Engineer: What is the target, and where does the binder sit on it?

Analyst: It is a DUF3052 domain-containing protein from Kutzneria sp., possibly just one domain of it. The site is mostly helical, with a little strand and loop, and mixes hydrophobic side chains with polar and charged ones.

Engineer: Here is the target sequence: MEPSGRRKLCSDTKVFAGADVVLAFYRRHADLSDDVTTLVSGLAVTSSLWVCWPRRAGGHRSDITDNLLRELLLPTGLVDVKVAALSQDWSGLKFMWRKELRHLRV

The starting binder is this nanobody, numbered sequentially along its chain: QVQLQESGGGLVQPGGSLRLSCAASGSTISGNPVGWYRQAPGKQREPVAISLILIPPVYAEPVKGRFTISRDNAQNKVYLQMNSLKPEDTAVYYCWLLLVSTQRESWGQGTQVTVSS

This is the structural model for those sequences.
Amino acid sequence: MEPSGRRKLCSDTKVFAGADVVLAFYRRHADLSDDVTTLVSGLAVTSSLWVCWPRRAGGHRSDITDNLLRELLLPTGLVDVKVAALSQDWSGLKFMWRKELRHLRV
Amino acid sequence: QVQLQESGGGLVQPGGSLRLSCAASGSTISGNPVGWYRQAPGKQREPVAISLILIPPVYAEPVKGRFTISRDNAQNKVYLQMNSLKPEDTAVYYCWLLLVSTQRESWGQGTQVTVSS
């Protein structure tokens, strides 16, 4: 069973949700910006969110950077905890709910 | 440098209401998480109500339904309406701002709220 709901089955964007981890792949800033509210609202307090974008060291171009991810996600109450190359083609930045906010679940 | 100034604290009877205000200067609250923490004697400072961006405000469980956070971005202020106050709400209340651009937190000096008969 594959997650879907990013408008297109063959889109540039893919989101995979497991029990403890959500992986979200984006190629374009605009697609990520459109999805921020959905990604964050659906993220359990114990789960992590990896937001992934095309890796420049792998020869790719993208309007997504780690600083853009922070600009978009830190205001929502998430905090970045780790950066990694997930493959030759993908960079990722791991987000979690800020520790002090986990007790304030709605 | 960001400065936060609280007002509106005081002594109130159980069941009463208070409205806390926080005026920010040196930076805008627009686009930034802002809210209220409190610290009771002998306890760690804890979040009470936080206004977030794109996400509904979050509240500590003991205050849900009784406290309401709001902001006025044009006047650069944040408020905490505190209804049905209980002795357990007695604490120093601090205004808090997270500047996303620098990832730095700013704190006010605190305002005392005392709920006692």
């Amino acid at each position: 069973m594959e997650p879907s709901g990013r408008r297109k089955l063959c889109s540039d964007t893919k989101v995979f949700a497991g029990a403890d981890v959500v992986l979200a792949f984006y190629r374009r800033h605009a697609d990520l910006s459109d999805d921020v509210t959905t990604l964050v609202s659906g993220l359990a307090v114990t789960s992590s969110l990896w937001v992934c974008w095309p890796r420049r060291a792998g020869g790719h171009r993208s309007d997504i950077t780690d600083n853009l991810l922070r600009e978009l996600l830190l205001p929502t109450g998430l905090v970045d905890v780790k950066v990694a190359a997930l493959s030759q083609d993908w960079s990722g930045l791991k987000f979690m709910w800020r520790k002090e906010l986990r007790h304030l679940r709605v | 440098q960001v400065q936060l100034q609280e007002s509106g604290g005081g002594l109130v009877q159980p069941g009463g209401s208070l409205r806390l205000s926080c005026a920010a200067s040196g930076s805008t609250i627009s686009g930034n998480p802002v809210g209220w923490y409190r610290q009771a004697p002998g306890k760690q400072r804890e979040p009470v109500a936080i206004s977030l961006i794109l996400i509904p405000p979050v509240y500590a469980e003991p205050v849900k339904g009784r406290f309401t956070i709001s902001r006025d971005n044009a006047q650069n202020k944040v408020y905490l309406q505190m209804n049905s106050l209980k002795p357990e709400d007695t604490a120093v209340y601090y205004c808090w701002l997270l500047l996303v651009s620098t990832q730095r937190e700013s704190w006010g000096q605190g305002t005392q709220v005392t709920v006692s008969s």

What holds them together?

Analyst: Every structure and outcome here is computed, and none is measured in a laboratory. The binder's CDR1 touches target Pro75. CDR2 makes a backbone hydrogen bond to that proline and packs against target Val40, Thr76, Leu101 and Leu104. CDR3 meets target Leu74, Pro75 and Arg98.

Engineer: The first step is Val58 to Ala in the binder's CDR2. Does it improve binding, or is it a liability?

Analyst: It improves predicted binding. Alanine still touches target Leu104, as valine does, while binder Ile50 gains contact with Leu104 and binder Leu52 with target Leu101. The smaller side chain probably lets its neighbours settle closer. Ala58 enters the working design.

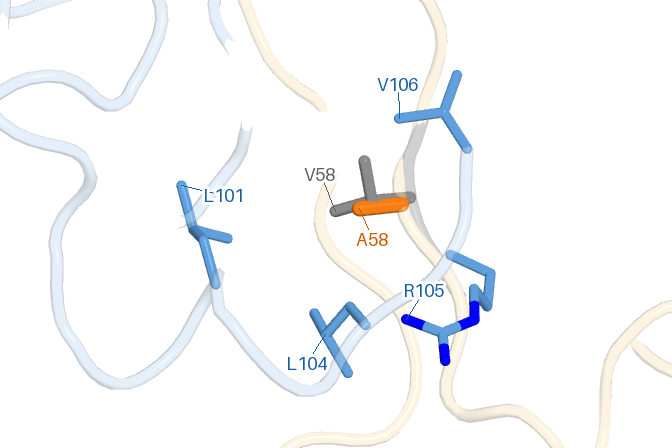
Binder Val58 to Ala beside target Leu101, Leu104 and Arg105, with the old side chain gray, the new one orange and target residues blue. Throughout, dashed lines are the polar contacts of just the one model drawn; the text follows the consensus of the predictions, so the two can differ.

Engineer: In which direction does Ile50 to Phe, also in CDR2, push binding?

Analyst: Downward, in the prediction. Phenylalanine keeps isoleucine's contacts with target Leu101 and Leu104 and adds Glu100, but binder Leu98 loses touch with target Arg98. The larger ring may shift the binder, trading one contact for another. Ile50 stays.

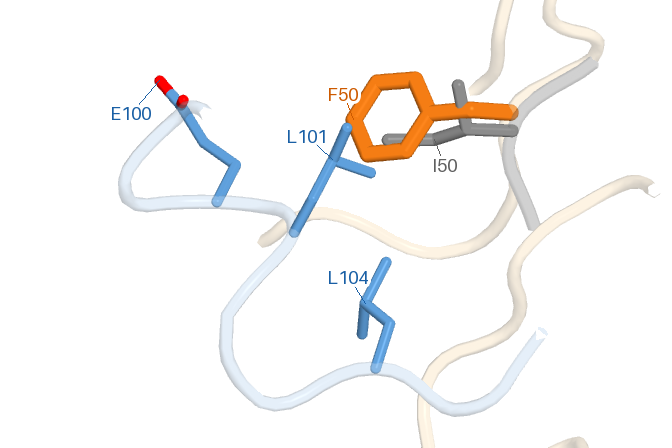
Binder Ile50 to Phe, with target Glu100, Leu101 and Leu104.

Engineer: Should Glu105 to Gly in CDR3 be considered a gain-of-binding variant?

Analyst: No, predicted binding is about the same. The glutamate forms a salt bridge with target Arg98 but also lies near the like-charged target Glu100. Glycine makes no lasting contact, so losing the attraction and the repulsion together may roughly cancel. The working design keeps Glu105.

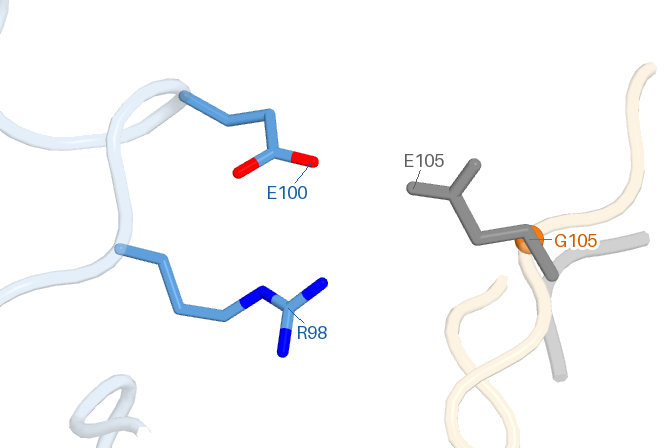
Binder Glu105 to Gly, with target Arg98 and Glu100.

Engineer: How is binding affected by Pro57 to Trp together with Ala58 to Trp in CDR2?

Analyst: Very negatively, as modelled, and both are dropped. Pro57 only grazes target Arg105 and Val106, while Ala58 rests against target Leu104. With the tryptophans, the binder has no reliable placement. Crowding is plausible, as is the loss of proline's rigidity, but the edits cannot be judged separately.

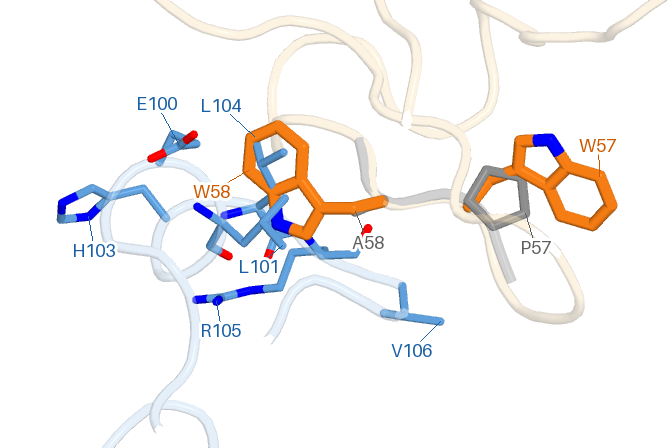
Binder Pro57 to Trp and Ala58 to Trp, overlaid on the earlier pose near target Leu101, Leu104, Arg105 and Val106.

Engineer: What happens to binding if we go with Leu54 to Ile in CDR2?

Analyst: Predicted binding gets much weaker. Leucine just brushes target Val36 and Thr37, yet the isoleucine variant finds no convincing pose. Isoleucine branches closer to the backbone, which could disturb the loop in this design, but those faint contacts don't explain the drop. Leu54 stays.

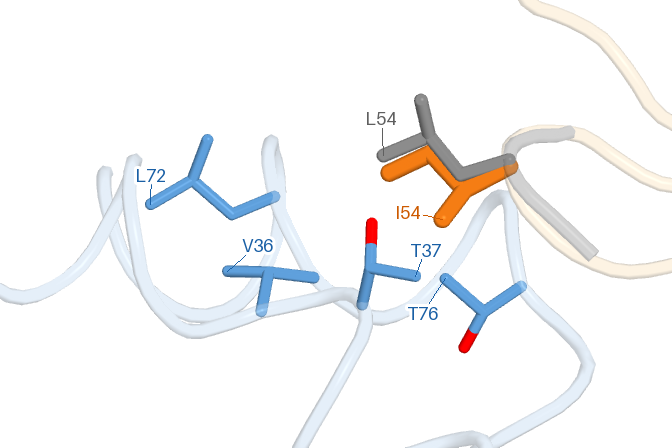
Binder Leu54 to Ile, with target Val36, Thr37, Leu72 and Thr76.

Engineer: Does Pro33 to Val in CDR1, paired with Glu105 to Phe in CDR3, help or hurt?

Analyst: The pair is a serious predicted liability and is left out. Binder Pro33 packs against target Pro75, and binder Glu105 pairs with target Arg98; the variant cannot be placed with confidence. Since glycine is tolerated at 105, the missing salt bridge alone seems an unlikely cause. The new ring or the lost proline could be responsible.

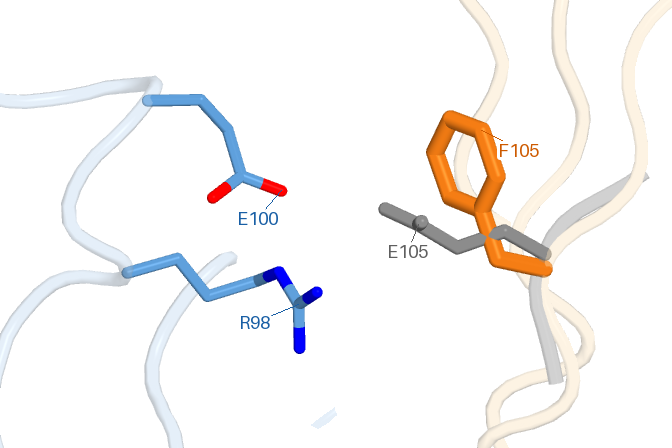
Binder Glu105 to Phe, overlaid on the earlier pose beside target Arg98 and Glu100.

Engineer: Which way does Pro57 to Lys in CDR2 push binding?

Analyst: Sharply downward, by prediction. The proline has only glancing contact with target Arg105 and Val106, but with lysine the pose becomes uncertain. Both variants that replace Pro57 fare badly, which suggests that its ring helps shape the loop. It remains in the working design.

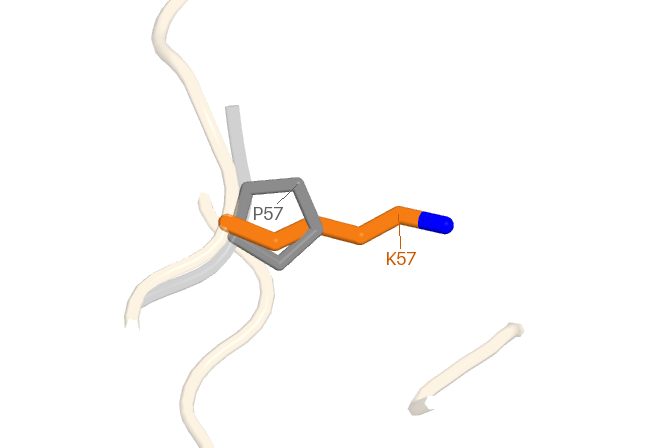
Binder Pro57 to Lys, overlaid on the earlier pose, with no target residue close enough to draw.

Engineer: Does its neighbour, Pro56 to Val, count as a gain-of-binding variant?

Analyst: No, it is expected to lose a great deal of binding. Pro56 hardly reaches target Val106, and valine leaves no dependable pose. Proline restricts backbone rotation, so these adjacent prolines may hold CDR2 in shape while touching very little themselves. Pro56 is kept.

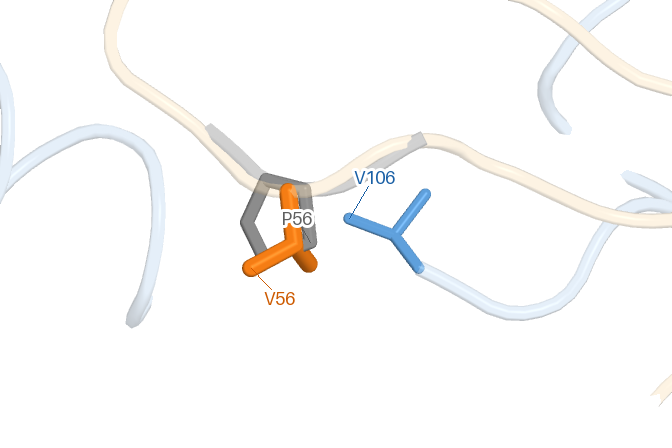
Binder Pro56 to Val, with target Val106.

Engineer: How does Leu52 to Thr in CDR2 affect binding?

Analyst: Positively, in the prediction. Leucine packs against target Thr76 and Leu101. Threonine gives up Leu101, keeps the Thr76 packing and adds a hydrogen bond to the Thr76 backbone. Binder Ile50 also gains target Glu100, and binder Leu54 gains Thr76. A short hydroxyl-bearing side chain seems to suit a spot where the target offers a backbone partner. Thr52 is carried forward.

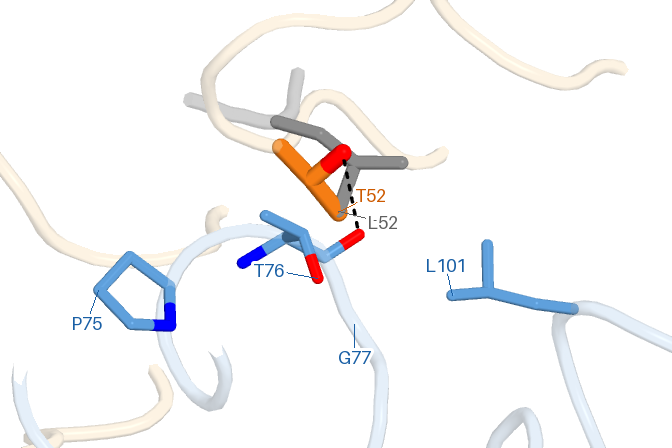
Binder Leu52 to Thr, with target Pro75, Thr76, Gly77 and Leu101.

Engineer: What happens if we combine Thr52 to Asn with Tyr59 to Phe, both in CDR2?

Analyst: Modelled binding gets far weaker, so neither is adopted. Thr52 hydrogen-bonds to target Thr76 and Tyr59 skims target Leu104, whereas the variant has no trustworthy pose. Asparagine can form hydrogen bonds too, though its different reach may not fit here. This step cannot separate that from the change at 59.

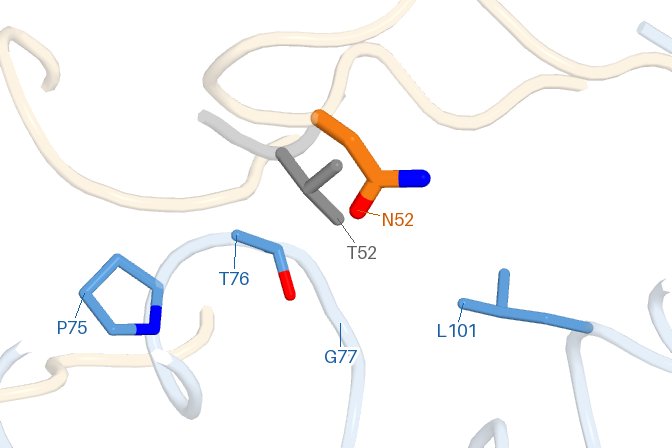
Binder Thr52 to Asn, with target Pro75, Thr76, Gly77 and Leu101.

Engineer: Is Gly31 to Asp in CDR1 an improvement or a liability?

Analyst: A major liability, as computed. Glycine makes only slight contact with target Pro75, and aspartate leaves the binder's position unresolved. That contact explains little. Perhaps the loop needs backbone angles that glycine adopts more easily, or tolerates charge poorly here. Gly31 stays.

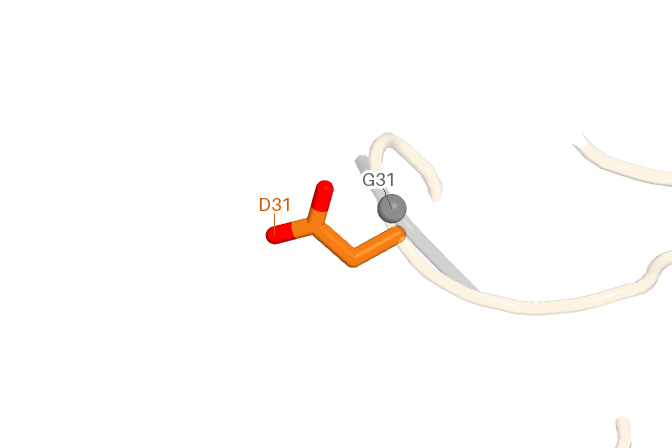
Binder Gly31 to Asp, with no target residue near enough to be shown.

Engineer: In which direction do Tyr59 to Asn in CDR2 and Gln103 to Thr in CDR3 push binding together?

Analyst: Steeply downward, according to the prediction. Tyr59 is at the edge of target Leu104, and Gln103 lies against target Leu74. No clear pose emerges after the edits. Both shorten a side chain and might remove support, but neither can be singled out. The working design is unchanged.

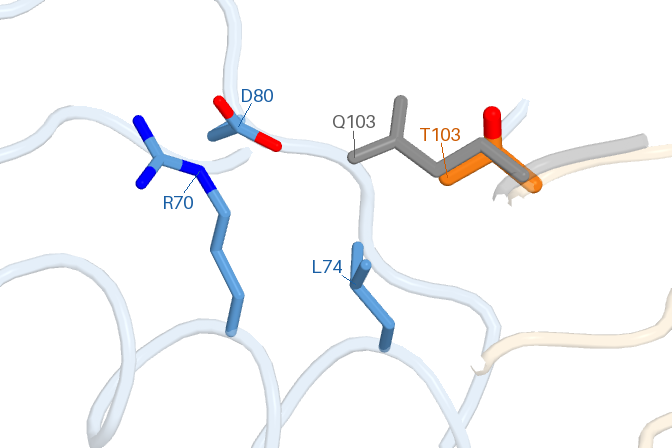
Binder Gln103 to Thr, with target Arg70, Leu74 and Asp80.

Engineer: Should Ile55 to Val in CDR2 be considered a gain in binding?

Analyst: No, it is predicted to be neutral. In the working design, isoleucine touches target Val40, Ser41, Trp97 and Arg105. The shorter valine keeps only Val40 and Ser41, so the extra reach apparently adds little. With nothing gained, Ile55 remains.

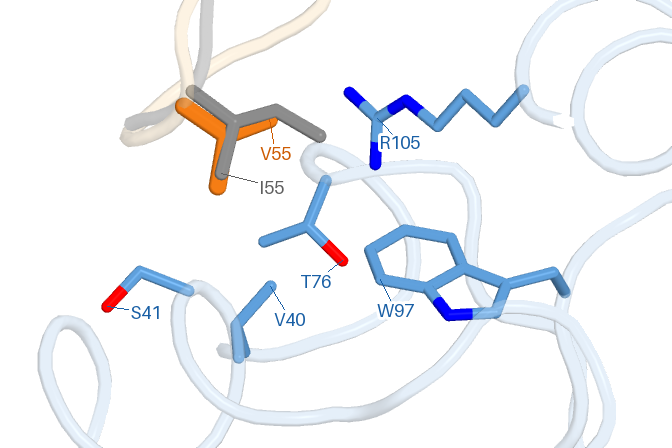
Binder Ile55 to Val, with target Val40, Ser41, Trp97 and Arg105.

Engineer: How is binding affected by Thr52 to Phe in CDR2 plus Gln103 to Val in CDR3?

Analyst: Very badly, as modelled, and the pair is discarded. Thr52 bonds to the backbone of target Thr76 and Gln103 packs against target Leu74, but the variant gives no credible placement. Phenylalanine is bulky and cannot make that side-chain hydrogen bond, while valine has less reach than glutamine. Either could matter.

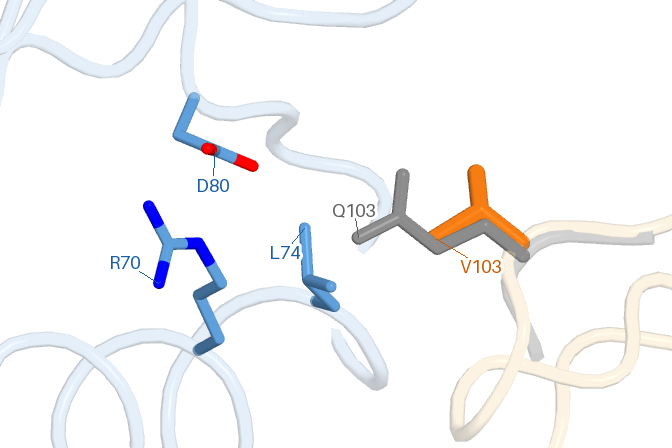
Binder Gln103 to Val, overlaid on the earlier pose near target Arg70, Leu74 and Asp80.

Engineer: What happens to binding with Leu98 to Phe in CDR3?

Analyst: It is predicted to improve. Both side chains pack against target Arg98, but with phenylalanine, binder Trp96 also reaches that arginine and the binder's framework Tyr37 hydrogen-bonds to target Glu100. Aromatic rings often pair well with arginine's flat, charged end, which may help seat this side of the interface. Phe98 joins the working design.

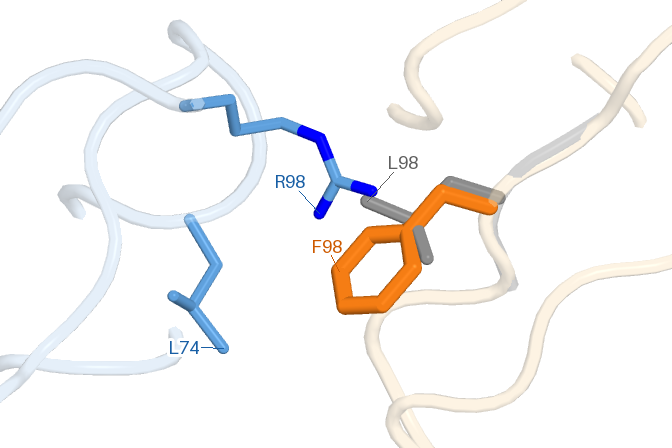
Binder Leu98 to Phe, with target Leu74 and Arg98.

Engineer: Does Glu105 to Asp in CDR3 improve binding, or is it a liability?

Analyst: Neither; the predicted effect is neutral. Aspartate keeps the salt bridge to target Arg98 and no longer sits close to target Glu100. That looks like better electrostatics but brings no clear benefit. Together with the glycine result, it suggests that charge here has little net influence. Glu105 stays.

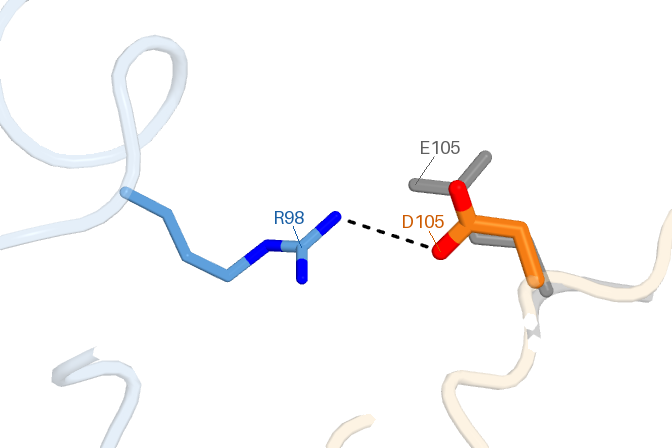
Binder Glu105 to Asp, with target Arg98.

Engineer: Where does Thr52 back to Leu in CDR2 push binding?

Analyst: Predicted binding goes down. Leucine regains target Leu101 and still touches Thr76, but loses threonine's hydrogen bond and its contact with target Gly77. Binder Ile50 also loses target Glu100, and binder Leu54 loses Thr76. This mirrors the earlier swap, suggesting that the polar anchor is worth more than the hydrophobic contact. Thr52 is retained.

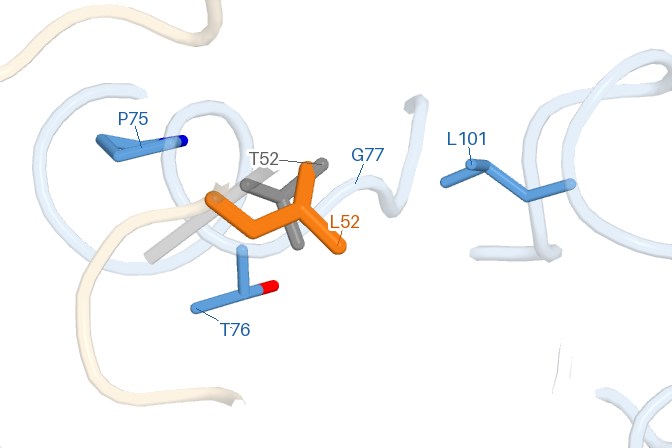
Binder Thr52 to Leu, with target Pro75, Thr76, Gly77 and Leu101.

Engineer: Is Ala58 to Asp in CDR2 a gain-of-binding variant?

Analyst: No, the computed loss is large. Alanine packs against target Leu104 and Arg105. Aspartate keeps both, adds Leu101 and even forms a salt bridge with Arg105. Stripping water from a charged group beside the leucines probably costs more than that bridge returns. The working design keeps Ala58.

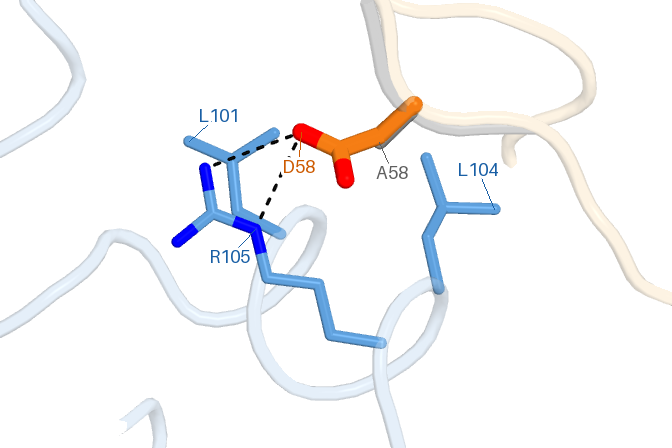
Binder Ala58 to Asp, with target Leu101, Leu104 and Arg105.

Engineer: How is binding affected by Leu54 to Ile together with Tyr59 to Phe in CDR2?

Analyst: Positively, as predicted, and both are carried forward. Position 54 moves from target Thr76 to packing on target Thr37 and Val40, while binder Ile53 picks up Thr76. Phe59, like the tyrosine, only grazes target Leu104. The visible changes centre on 54, but neither edit can take the credit alone. Ile54 fares very badly earlier, without Thr52, Phe98 or Phe59, and so does Phe59 alongside Asn52. Their value appears to depend on the surrounding residues.

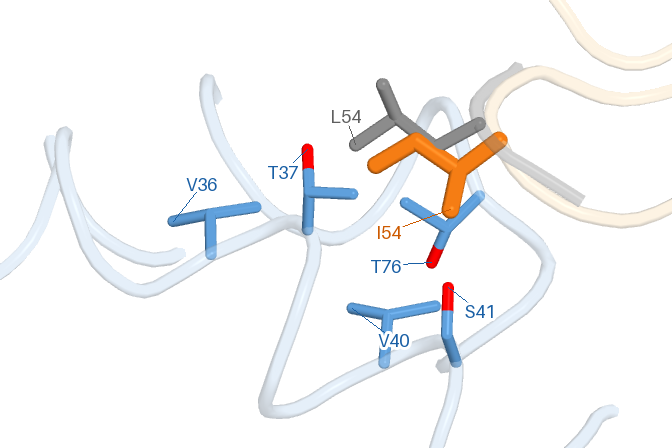
Binder Leu54 to Ile, with target Val36, Thr37, Val40, Ser41 and Thr76.

Engineer: Which design is best overall?

Analyst: The one carrying Thr52, Ile54, Ala58, Phe59 and Phe98. Its predicted binding is far better than the starting nanobody's, and its interface is modelled with confidence. Its sequence is: QVQLQESGGGLVQPGGSLRLSCAASGSTISGNPVGWYRQAPGKQREPVAISTIIIPPAFAEPVKGRFTISRDNAQNKVYLQMNSLKPEDTAVYYCWLFLVSTQRESWGQGTQVTVSS

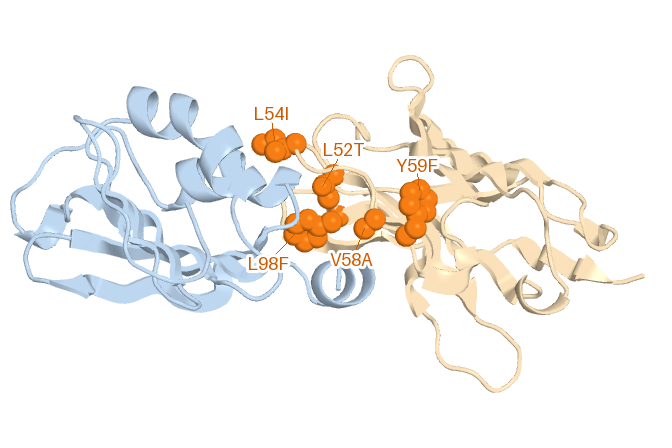
The final complex, with the target pale blue, the binder pale orange and side chains that differ from the start as orange spheres.

Engineer: So what does this target want from a binder?

Analyst: The predictions favor a binder anchored on target Leu74, Pro75 and Thr76. Binder Thr52 and the backbone of Ile53 supply hydrogen bonds there, with Pro33, Val100 and Gln103 packing around them. Target Leu101 and Leu104 suit modest nonpolar partners, namely Ile50 and a small Ala58, supported by framework Pro47. Target Arg98 favors an aromatic at binder position 98, with Trp96 alongside and Tyr37 bonding to target Glu100. Binder Ile54 covers target Thr37 and Val40, though it is favored only in the final combination. Position 55 accepts isoleucine or valine, and the acid at binder 105 appears optional.

The predictions argue against phenylalanine at binder position 50, leucine at 52 and aspartate at 58, even with its salt bridge. They also favor leaving binder Gly31, Pro56 and Pro57 alone, since these residues touch little of the target but probably shape the loops that do.